An exposed leucine sits on a helix of the bacterial ATP-dependent dethiobiotin synthetase BioD, offering a nonpolar foothold amid acidic side chains. This enzyme is the target, and the binder is an 84-residue minibinder that lays two helices across that surface.

Target sequence: MTRGYFITGTDTGVGKTVVTAALAATWRADGVNVGVMKPVATGCVRRREGLVSEDAEFLAKAADAPEPLEEIAPVRFAEGLAPTVAAARAGRDVDLAPVWKAWHRLRRAHDVMLVEGIGGALCPVTPRQTVADLARRFNLPVLVVARPGLGTINHTAMTVEVLRARRLEVAGVVINRYNRDTEDLAELTNPDEIQRVTGVAVLGLMPEDPSTDFRAGVIGDDVLAAARQIALGRR

Starting binder sequence: MMEVLAAERARAEELEADIEKREELQAALIGIFSRNRDERFAKYERDYAAAGSEGGKKEALKQFREALYALHESFQEVVKEFLV

Modelled complex:
């Protein structure tokens, strides 16, 4: 059976893609056969070959993925809206059949999979399914990406509660954009408060690194170093 | 050394098969982490209260921050050993 993790966030814009890519890159550098997937993507750019997810490109480069981008991101919409809304504006439904076809091939080609969800855990994907429902069908433990600052304890706890209500294992929390030189006592104490409230281990305090260049597909060295310390199963 | 590693692997496989037992073990390990953090926080509070200058207060915070990072790194080894 293929091992892996589903990556969700406490919100959009918390840096799920950078965290996922950094894990893939460090695991690949250690010789792990890691695969990546972004099942549903919005905000895709038009290229000669069709719609392309920039998130999927970043993940594919990080993993040195052999698959075409349309297998890594099988459902794509141009507008940066919730998938249900983006699909409606494009005059079509969200069809998840390509997701499961791609998943079947990807999970057999790789020893461990990193599957990045869109938005947060309750982001609607179809009229009847959220990101958490997708995660349930993948049947993967979930890594939650959180922010370091105000509200993070509450937002993380709500996310964990939603995932557990769907009988999903929460493998851990990664706090992204963490200021390692913070003088804010709240930021210093938030990681343990998250652990106390949720009962979920904080596996990483991932810094921001100005050298990270999403368009160039470059992950900063400080981000890579932090990702290397995250205690997750890679086999 | 190899015996310890083999026992840790067997325990990890058992934990992966039982989500409820993993959650109980995780909570216990977090409890140990939190107790250690509370000790560092108490030291920080004493140092902060005893400081006679803004520089002393900043040094107290820096010491606490460094202690927390060291504790987090040690905790990751514990997580890797028992939960992964």
């Amino acid at each position: 059976m293929t091992r892996g993790y589903f990556i969700t966030g406490t919100d959009t814009g918390v840096g799920k893609t950078v965290v996922t890519a950094a894990l893939a890159a460090t695991w690949r550098a250690d010789g792990v056969n890691v695969g990546v997937m972004k099942p549903v993507a919005t905000g895709c750019v038009r290229r000669r070959e069709g719609l392309v997810s920039e998130d999927a490109e970043f993940l594919a480069k990080a993993a040195d993925a052999p698959e075409p981008l349309e297998e890594i991101a099988p459902v794509r919409f141009a507008e940066g809206l919730a998938p249900t809304v983006a699909a409606a504006r494009a005059g079509r439904d969200v069809d998840l059949a390509p997701v499961w076809k791609a998943w079947h091939r990807l999970r057999r080609a790789h020893d461990v999979m990193l599957v990045e969800g869109i938005g947060g855990a309750l982001c609607p994907v179809t009229p009847r399914q959220t990101v958490a429902d997708l995660a349930r069908r993948f049947n993967l433990p979930v890594l939650v990406v959180a922010r370091p600052g105000l509200g993070t304890i509450n937002h993380t706890a709500m996310t964990v509660e939603v995932l557990r209500a769907r009988r999903l294992e929460v493998a851990g929390v990664v706090i992204n954009r963490y200021n390692r030189d913070t003088e804010d006592l709240a930021e210093l104490t938030n990681p343990d408060e998250i652990q106390r409230v949720t009962g979920v281990a904080v596996l990483g305090l991932m810094p921001e690194d100005p050298s990270t260049d999403f368009r160039a597909g470059v992950i900063g060295d400080d981000v890579l170093a932090a990702a290397r310390q995250i205690a997750l199963g890679r086999r | 050394m190899m015996e310890v590693l083999a026992a840790e692997r067997a325990r990890a496989e058992e934990l992966e098969a039982d989500i409820e037992k993993r959650e109980e073990l995780q909570a216990a390990l977090i409890g140990i982490f939190s107790r250690n953090r509370d000790e560092r926080f108490a030291k920080y509070e004493r140092d902060y209260a005893a400081a006679g200058s803004e520089g002393g207060k900043k040094e107290a915070l820096k010491q606490f921050r460094e202690a927390l990072y060291a504790l987090h790194e040690s905790f990751q080894e514990v997580v890797k050993e028992f939960l992964v």

Every structure here is a model, and every effect on binding is predicted from those models rather than measured.

The leucine is L188, and like every residue below numbered above 160, it belongs to the target. The binder's first helix runs from target E169 past Q195 to D192. Its second helix crosses L185 and L188 and continues toward L205 and A231. Each design is built on the best so far, the incumbent, and compared with it.

The first design makes the edit R37F. In the first helix, R37 lies against target D192 and forms salt bridges with D192 and E193, but also sits near the positive R196. The edit is computed to be favorable, and F37 joins the incumbent. Its ring rests on T189 and D192. Covering this helical surface and relieving the repulsion probably outweigh the salt bridges, which are often worth little when exposed to water.

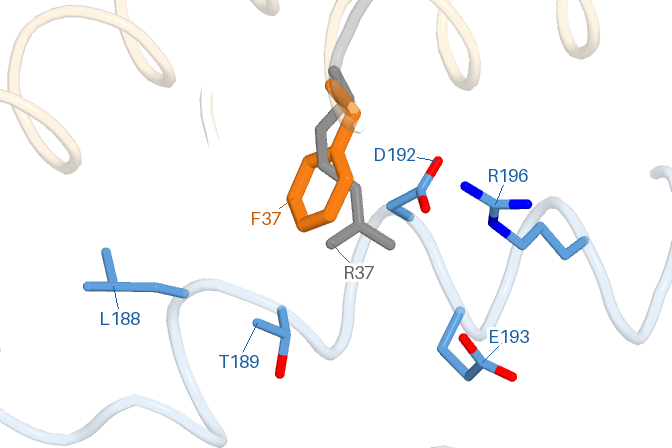
R37F is shown near target T189, D192, E193 and R196, with the old side chain gray, the new one orange and target residues blue. Dashes in these pictures mark polar contacts in a single prediction; the discussion ignores those that don't recur across predictions.

H72F+Q76R alters the second helix, where H72 touches target P191 and L205, and Q76 hydrogen-bonds to the backbone of V202, L203 and A231. Predicted binding is unchanged, so the incumbent stays. F72 keeps the histidine's neighbors and adds V202, while R76 shifts to Q229, apparently an even trade.

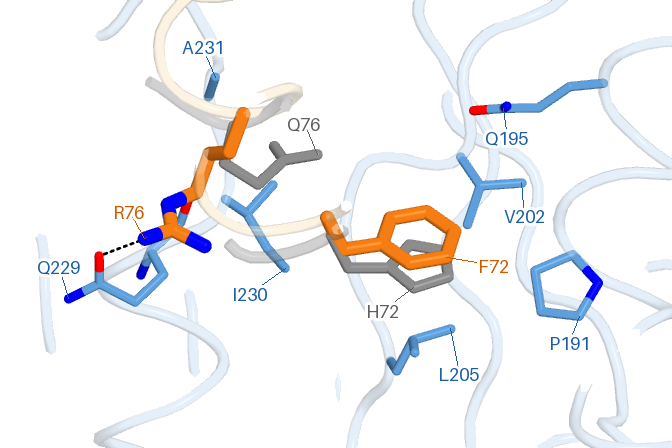
H72F+Q76R is shown with target P191, V202, L205 and Q229.

In F37V+L61D, the edits replace the ring on target T189 and D192 and a leucine lying against E183 and L188. The design ranks worse. V37 reaches only D192, and D61 finds no lasting partner. Lost packing and a new negative charge beside an acidic loop are both plausible causes, which this pair cannot separate.

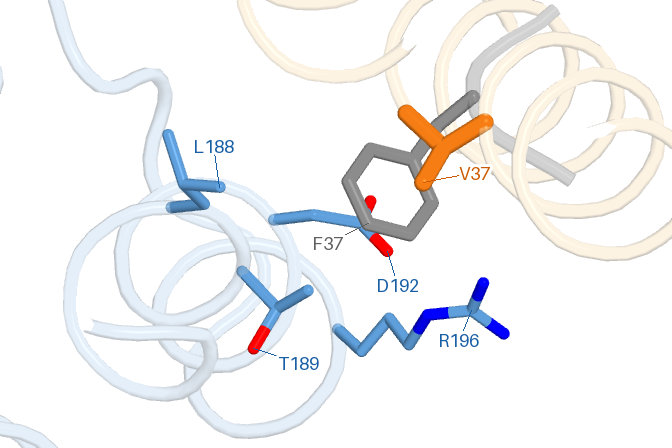
F37V appears beside target T189 and D192.

F64L+L68P changes two second-helix residues that rest on target L188, with F64 also covering L185. It ranks far worse. The binder can no longer be placed reliably on the target, leaving no new contacts to interpret. Proline lacks the amide hydrogen that a helix needs, so distortion is a reasonable suspicion, though losing the ring at 64 may also matter.

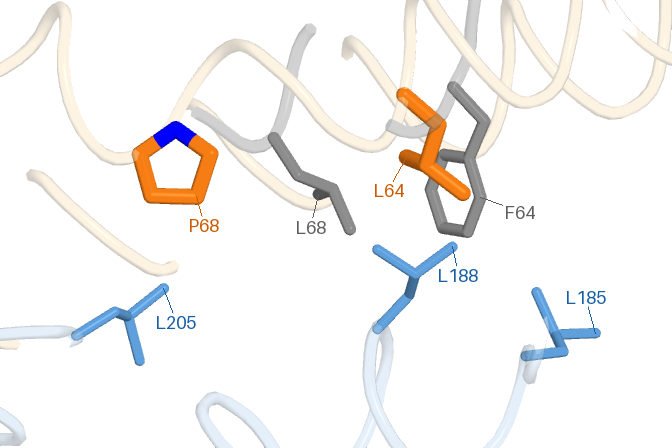
F64L+L68P is drawn with target L185, L188 and L205.

Next comes F33S+L61F. Binder F33 leans on target D192, and L61 on E183 and L188. Predicted binding is improved, and both edits pass into the incumbent. S33 only grazes D192 and Q195, whereas F61 keeps the leucine's partners and adds D184 and L185. The ring's broader coverage is the likelier explanation, although the edits arrive together.

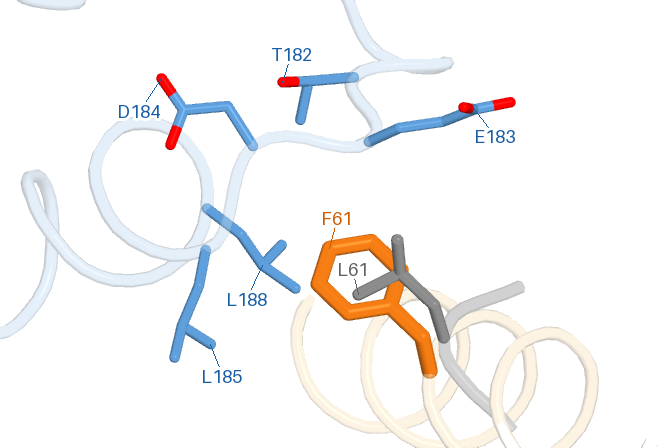
L61F is shown against target E183, D184, L185 and L188.

R22E+S33R replaces the arginine paired with target E169 and the serine at the edge of D192 and Q195. The combination is computed to be unfavorable. R33 gains a salt bridge to D192, but E22 now faces the like charge of E169. That reversal may cost more than the new pair returns, or arginine may itself suit position 33 poorly.

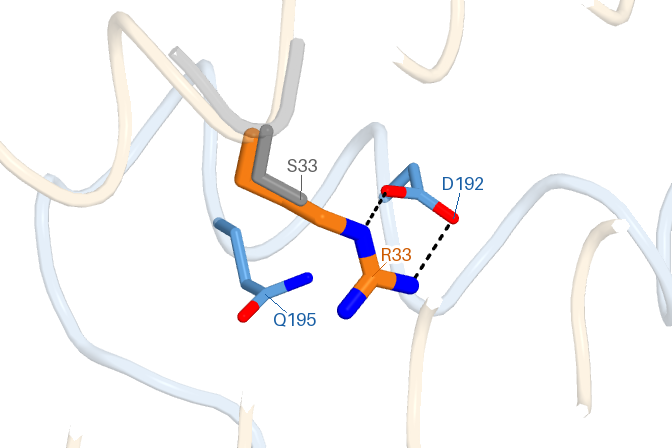
S33R appears with target D192 and Q195.

Y69F removes a hydroxyl from the second helix. Y69 nestles among target Y178, R180, L188 and L205, hydrogen-bonding to Y178 and the backbone of R180. The design ranks level with the incumbent, which keeps its tyrosine. F69 loses the hydrogen bonds but still meets Y178, R180 and L205, suggesting that the hydroxyl adds little.

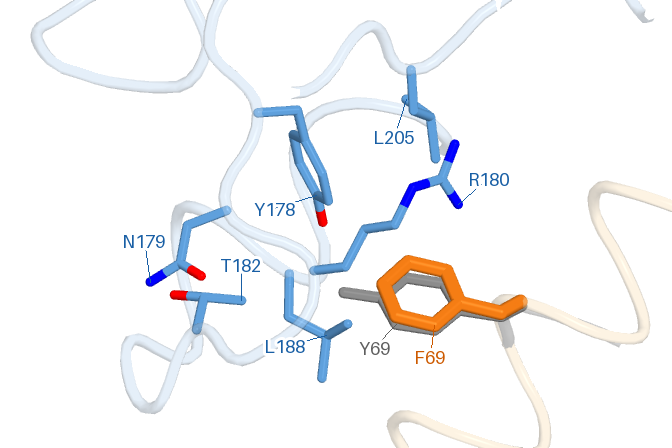
Y69F is drawn among target Y178, R180, L188 and L205.

I30T+S33F edits an isoleucine lying across target Q195, G199 and V200, along with the lightly engaged serine near D192. The pair is computed to be neutral and is not kept. T30 touches Q195 and A201, and F33 covers D192 and Q195. Restoring this ring brings no evident benefit, unless the threonine masks it.

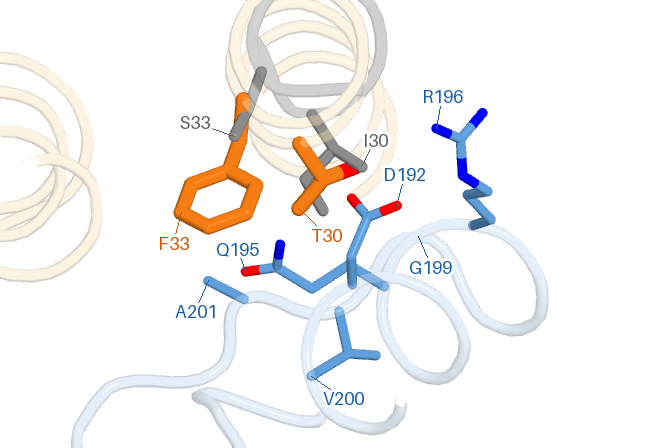
I30T+S33F is shown with target D192, Q195, G199, V200 and A201.

I30T then appears alone, at the same contact with target Q195, G199 and V200. Predicted binding is unchanged, and I30 stays. Threonine, branched like isoleucine, holds those partners and adds A201. Read with the previous design, this implies that serine and phenylalanine serve about equally at 33, which points toward F61 as the source of the earlier gain.

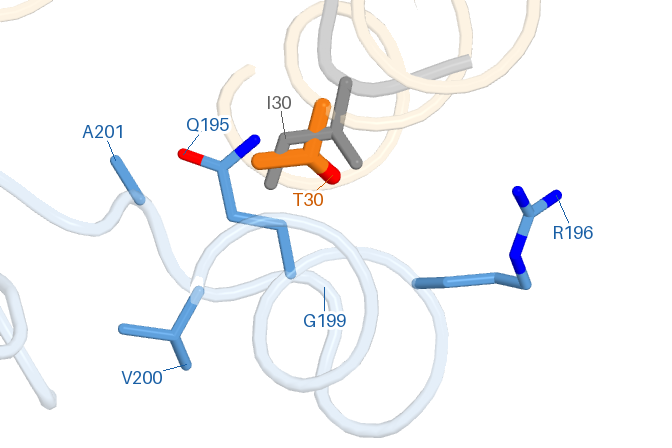
I30T appears beside target Q195, G199, V200 and A201.

Q76R on its own replaces a glutamine that, in this incumbent, touches target L203 and hydrogen-bonds to the V202 backbone. It ranks about the same and is set aside. R76 lies against Q229 instead, so the glutamine's backbone bond seems dispensable.

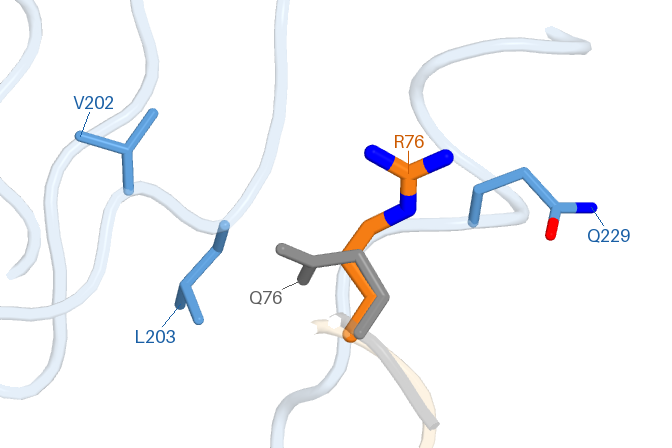
Q76R is drawn with target V202, L203 and Q229.

I30T+Y69F combines edits to the isoleucine over target Q195, G199 and V200 and the tyrosine bonded to Y178 and R180. The result is computed to be neutral, leaving the incumbent in place. T30 again adds A201, and F69 retains the tyrosine's packing without its hydrogen bonds. Keeping a similar shape appears sufficient at both positions.

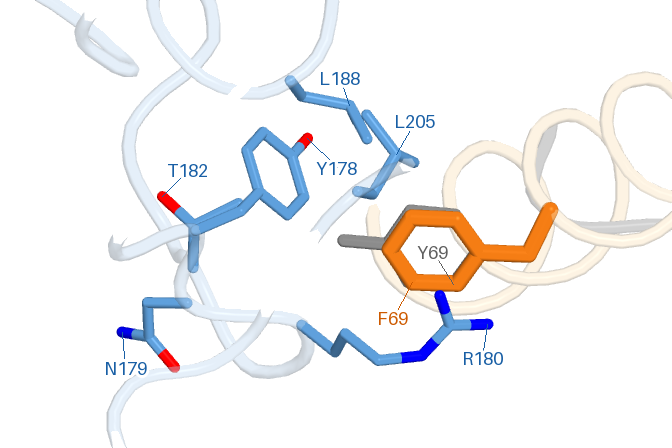
Y69F is shown near target Y178, R180, L188 and L205.

In E20G+F61L, binder E20 has no persistent target partner, while F61 spans E183, D184, L185 and L188. Predicted binding is reduced. G20 likewise stays clear of the target, and L61 gives up D184 and L185. This fits a preference for the larger ring, though flexible glycine could also weaken the first helix.

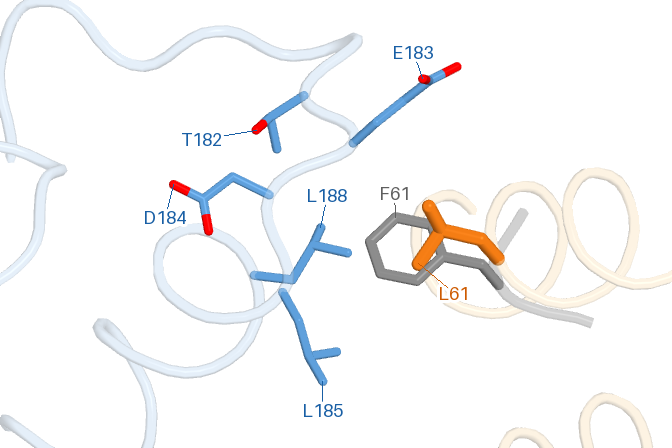
F61L appears against target E183, D184, L185 and L188.

F41S+F61Y changes a phenylalanine that just brushes target L185 and the one spread over E183, D184, L185 and L188. The design ranks alongside the incumbent and is not carried forward. S41 falls out of contact, while Y61 covers T182, E183, L185 and L188 and hydrogen-bonds to the T182 backbone. Either aromatic side chain seems to fit at 61, and F41 probably contributes little.

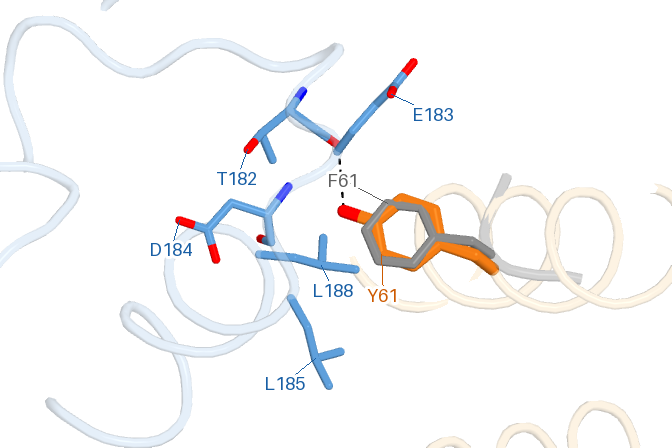
F61Y is drawn with target T182, E183, L185 and L188.

I19T shortens a first-helix side chain that rests on target E169. Predicted binding is unchanged, so I19 remains. T19 still reaches E169, and this peripheral contact apparently does not need a large nonpolar group.

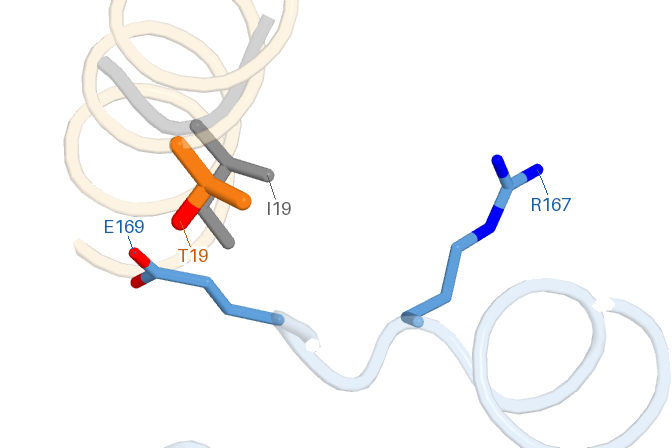
I19T is shown beside target R167 and E169.

F37K puts a positive charge in place of the ring on target T189 and D192. The edit is computed to be unfavorable. K37 forms a salt bridge with D192 but leaves T189 behind. Arginine and lysine have now each ranked below phenylalanine, which suggests that this spot rewards a broad, uncharged surface despite its acidic residues, perhaps partly because R196 is near.

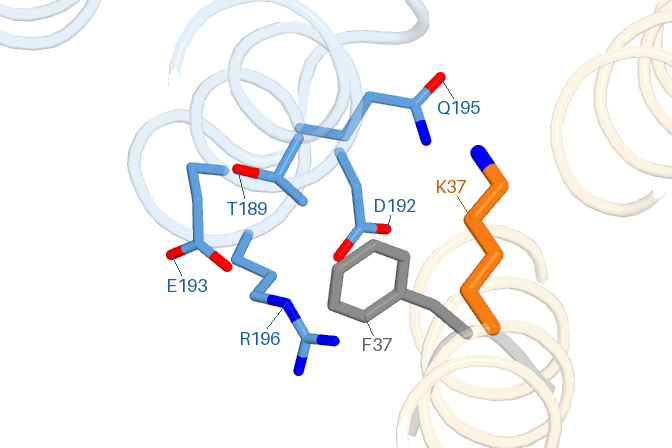
F37K appears with target T189, D192, E193 and R196.

I30H introduces an imidazole ring where isoleucine meets target Q195, G199 and V200. Predicted binding is greatly reduced. H30 keeps those partners, adds A201 and hydrogen-bonds to the G199 backbone, so the local contacts do not explain the result. Elsewhere, binder I19, E23 and Q26 lose their respective contacts with E169, R164 and V200. The wider polar ring may displace the first helix or be costly to bury.

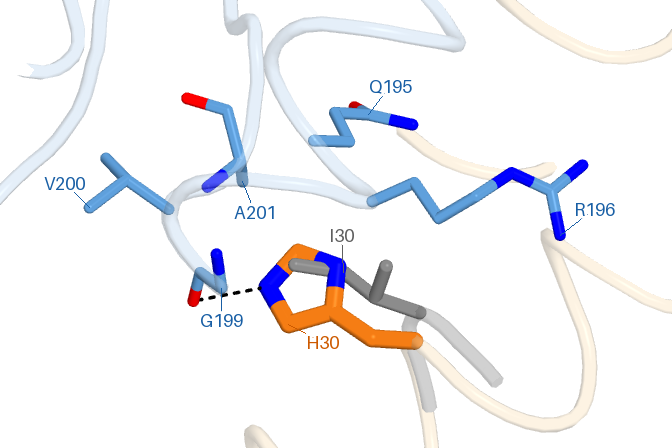
I30H is drawn against target Q195, G199, V200 and A201.

E23Y+F61N replaces the glutamate paired with target R164 and the ring over E183, D184, L185 and L188. This design ranks worse. Y23 touches E169 in place of the salt bridge, and N61 merely skims E183. Either loss could be responsible, though the result agrees with the other designs that shrink position 61.

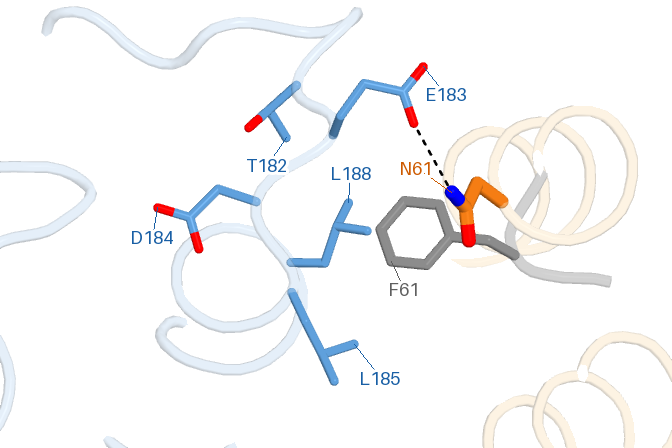
F61N is shown near target E183, D184, L185 and L188.

Y69Q substitutes a flexible amide for the tyrosine seated among target Y178, R180, L188 and L205. It is computed to be unfavorable. Q69 makes no sustained contact with the target. Since phenylalanine is tolerated here, ring packing is probably what this position contributes.

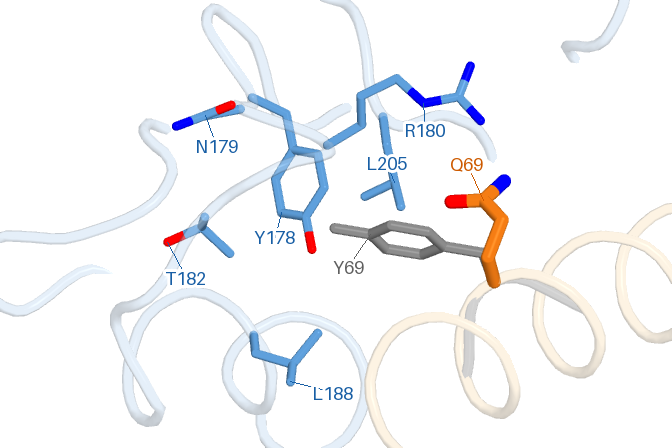
Y69Q appears among target Y178, R180, L188 and L205.

The best design overall carries F33S+R37F+L61F. It ranks far better than the start, and its interface is predicted with confidence.

Final binder sequence: MMEVLAAERARAEELEADIEKREELQAALIGISSRNFDERFAKYERDYAAAGSEGGKKEAFKQFREALYALHESFQEVVKEFLV

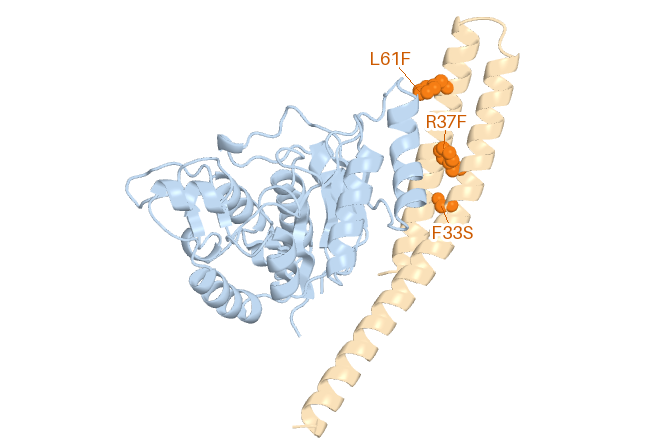
The final complex is shown with the target pale blue, the binder pale orange and the side chains from F33S+R37F+L61F as orange spheres.

The predictions favor a binder that covers the target's surface around L185, L188 and T189, and the neighboring loop, with aromatic side chains. That means phenylalanine at binder position 37 and phenylalanine or tyrosine at 61 and 69, although the evidence for 61 comes entirely from paired edits. F64 and L68 are best kept as nonpolar support on an unbroken second helix. Position 30 suits a compact, branched residue, either isoleucine or threonine. The salt bridges from binder R22 and E23 to target E169 and R164 look worth preserving, though neither is tested alone, while positions 19, 33, 41, 72 and 76 allow some latitude.

The same predictions argue against a positive charge at 37, histidine at 30, glutamine at 69, smaller side chains at 61 and, probably, proline within the second helix. On this target, a new salt bridge or hydrogen bond is not by itself a sign of stronger predicted binding, and side chains that fit and cover the surface are the better guide.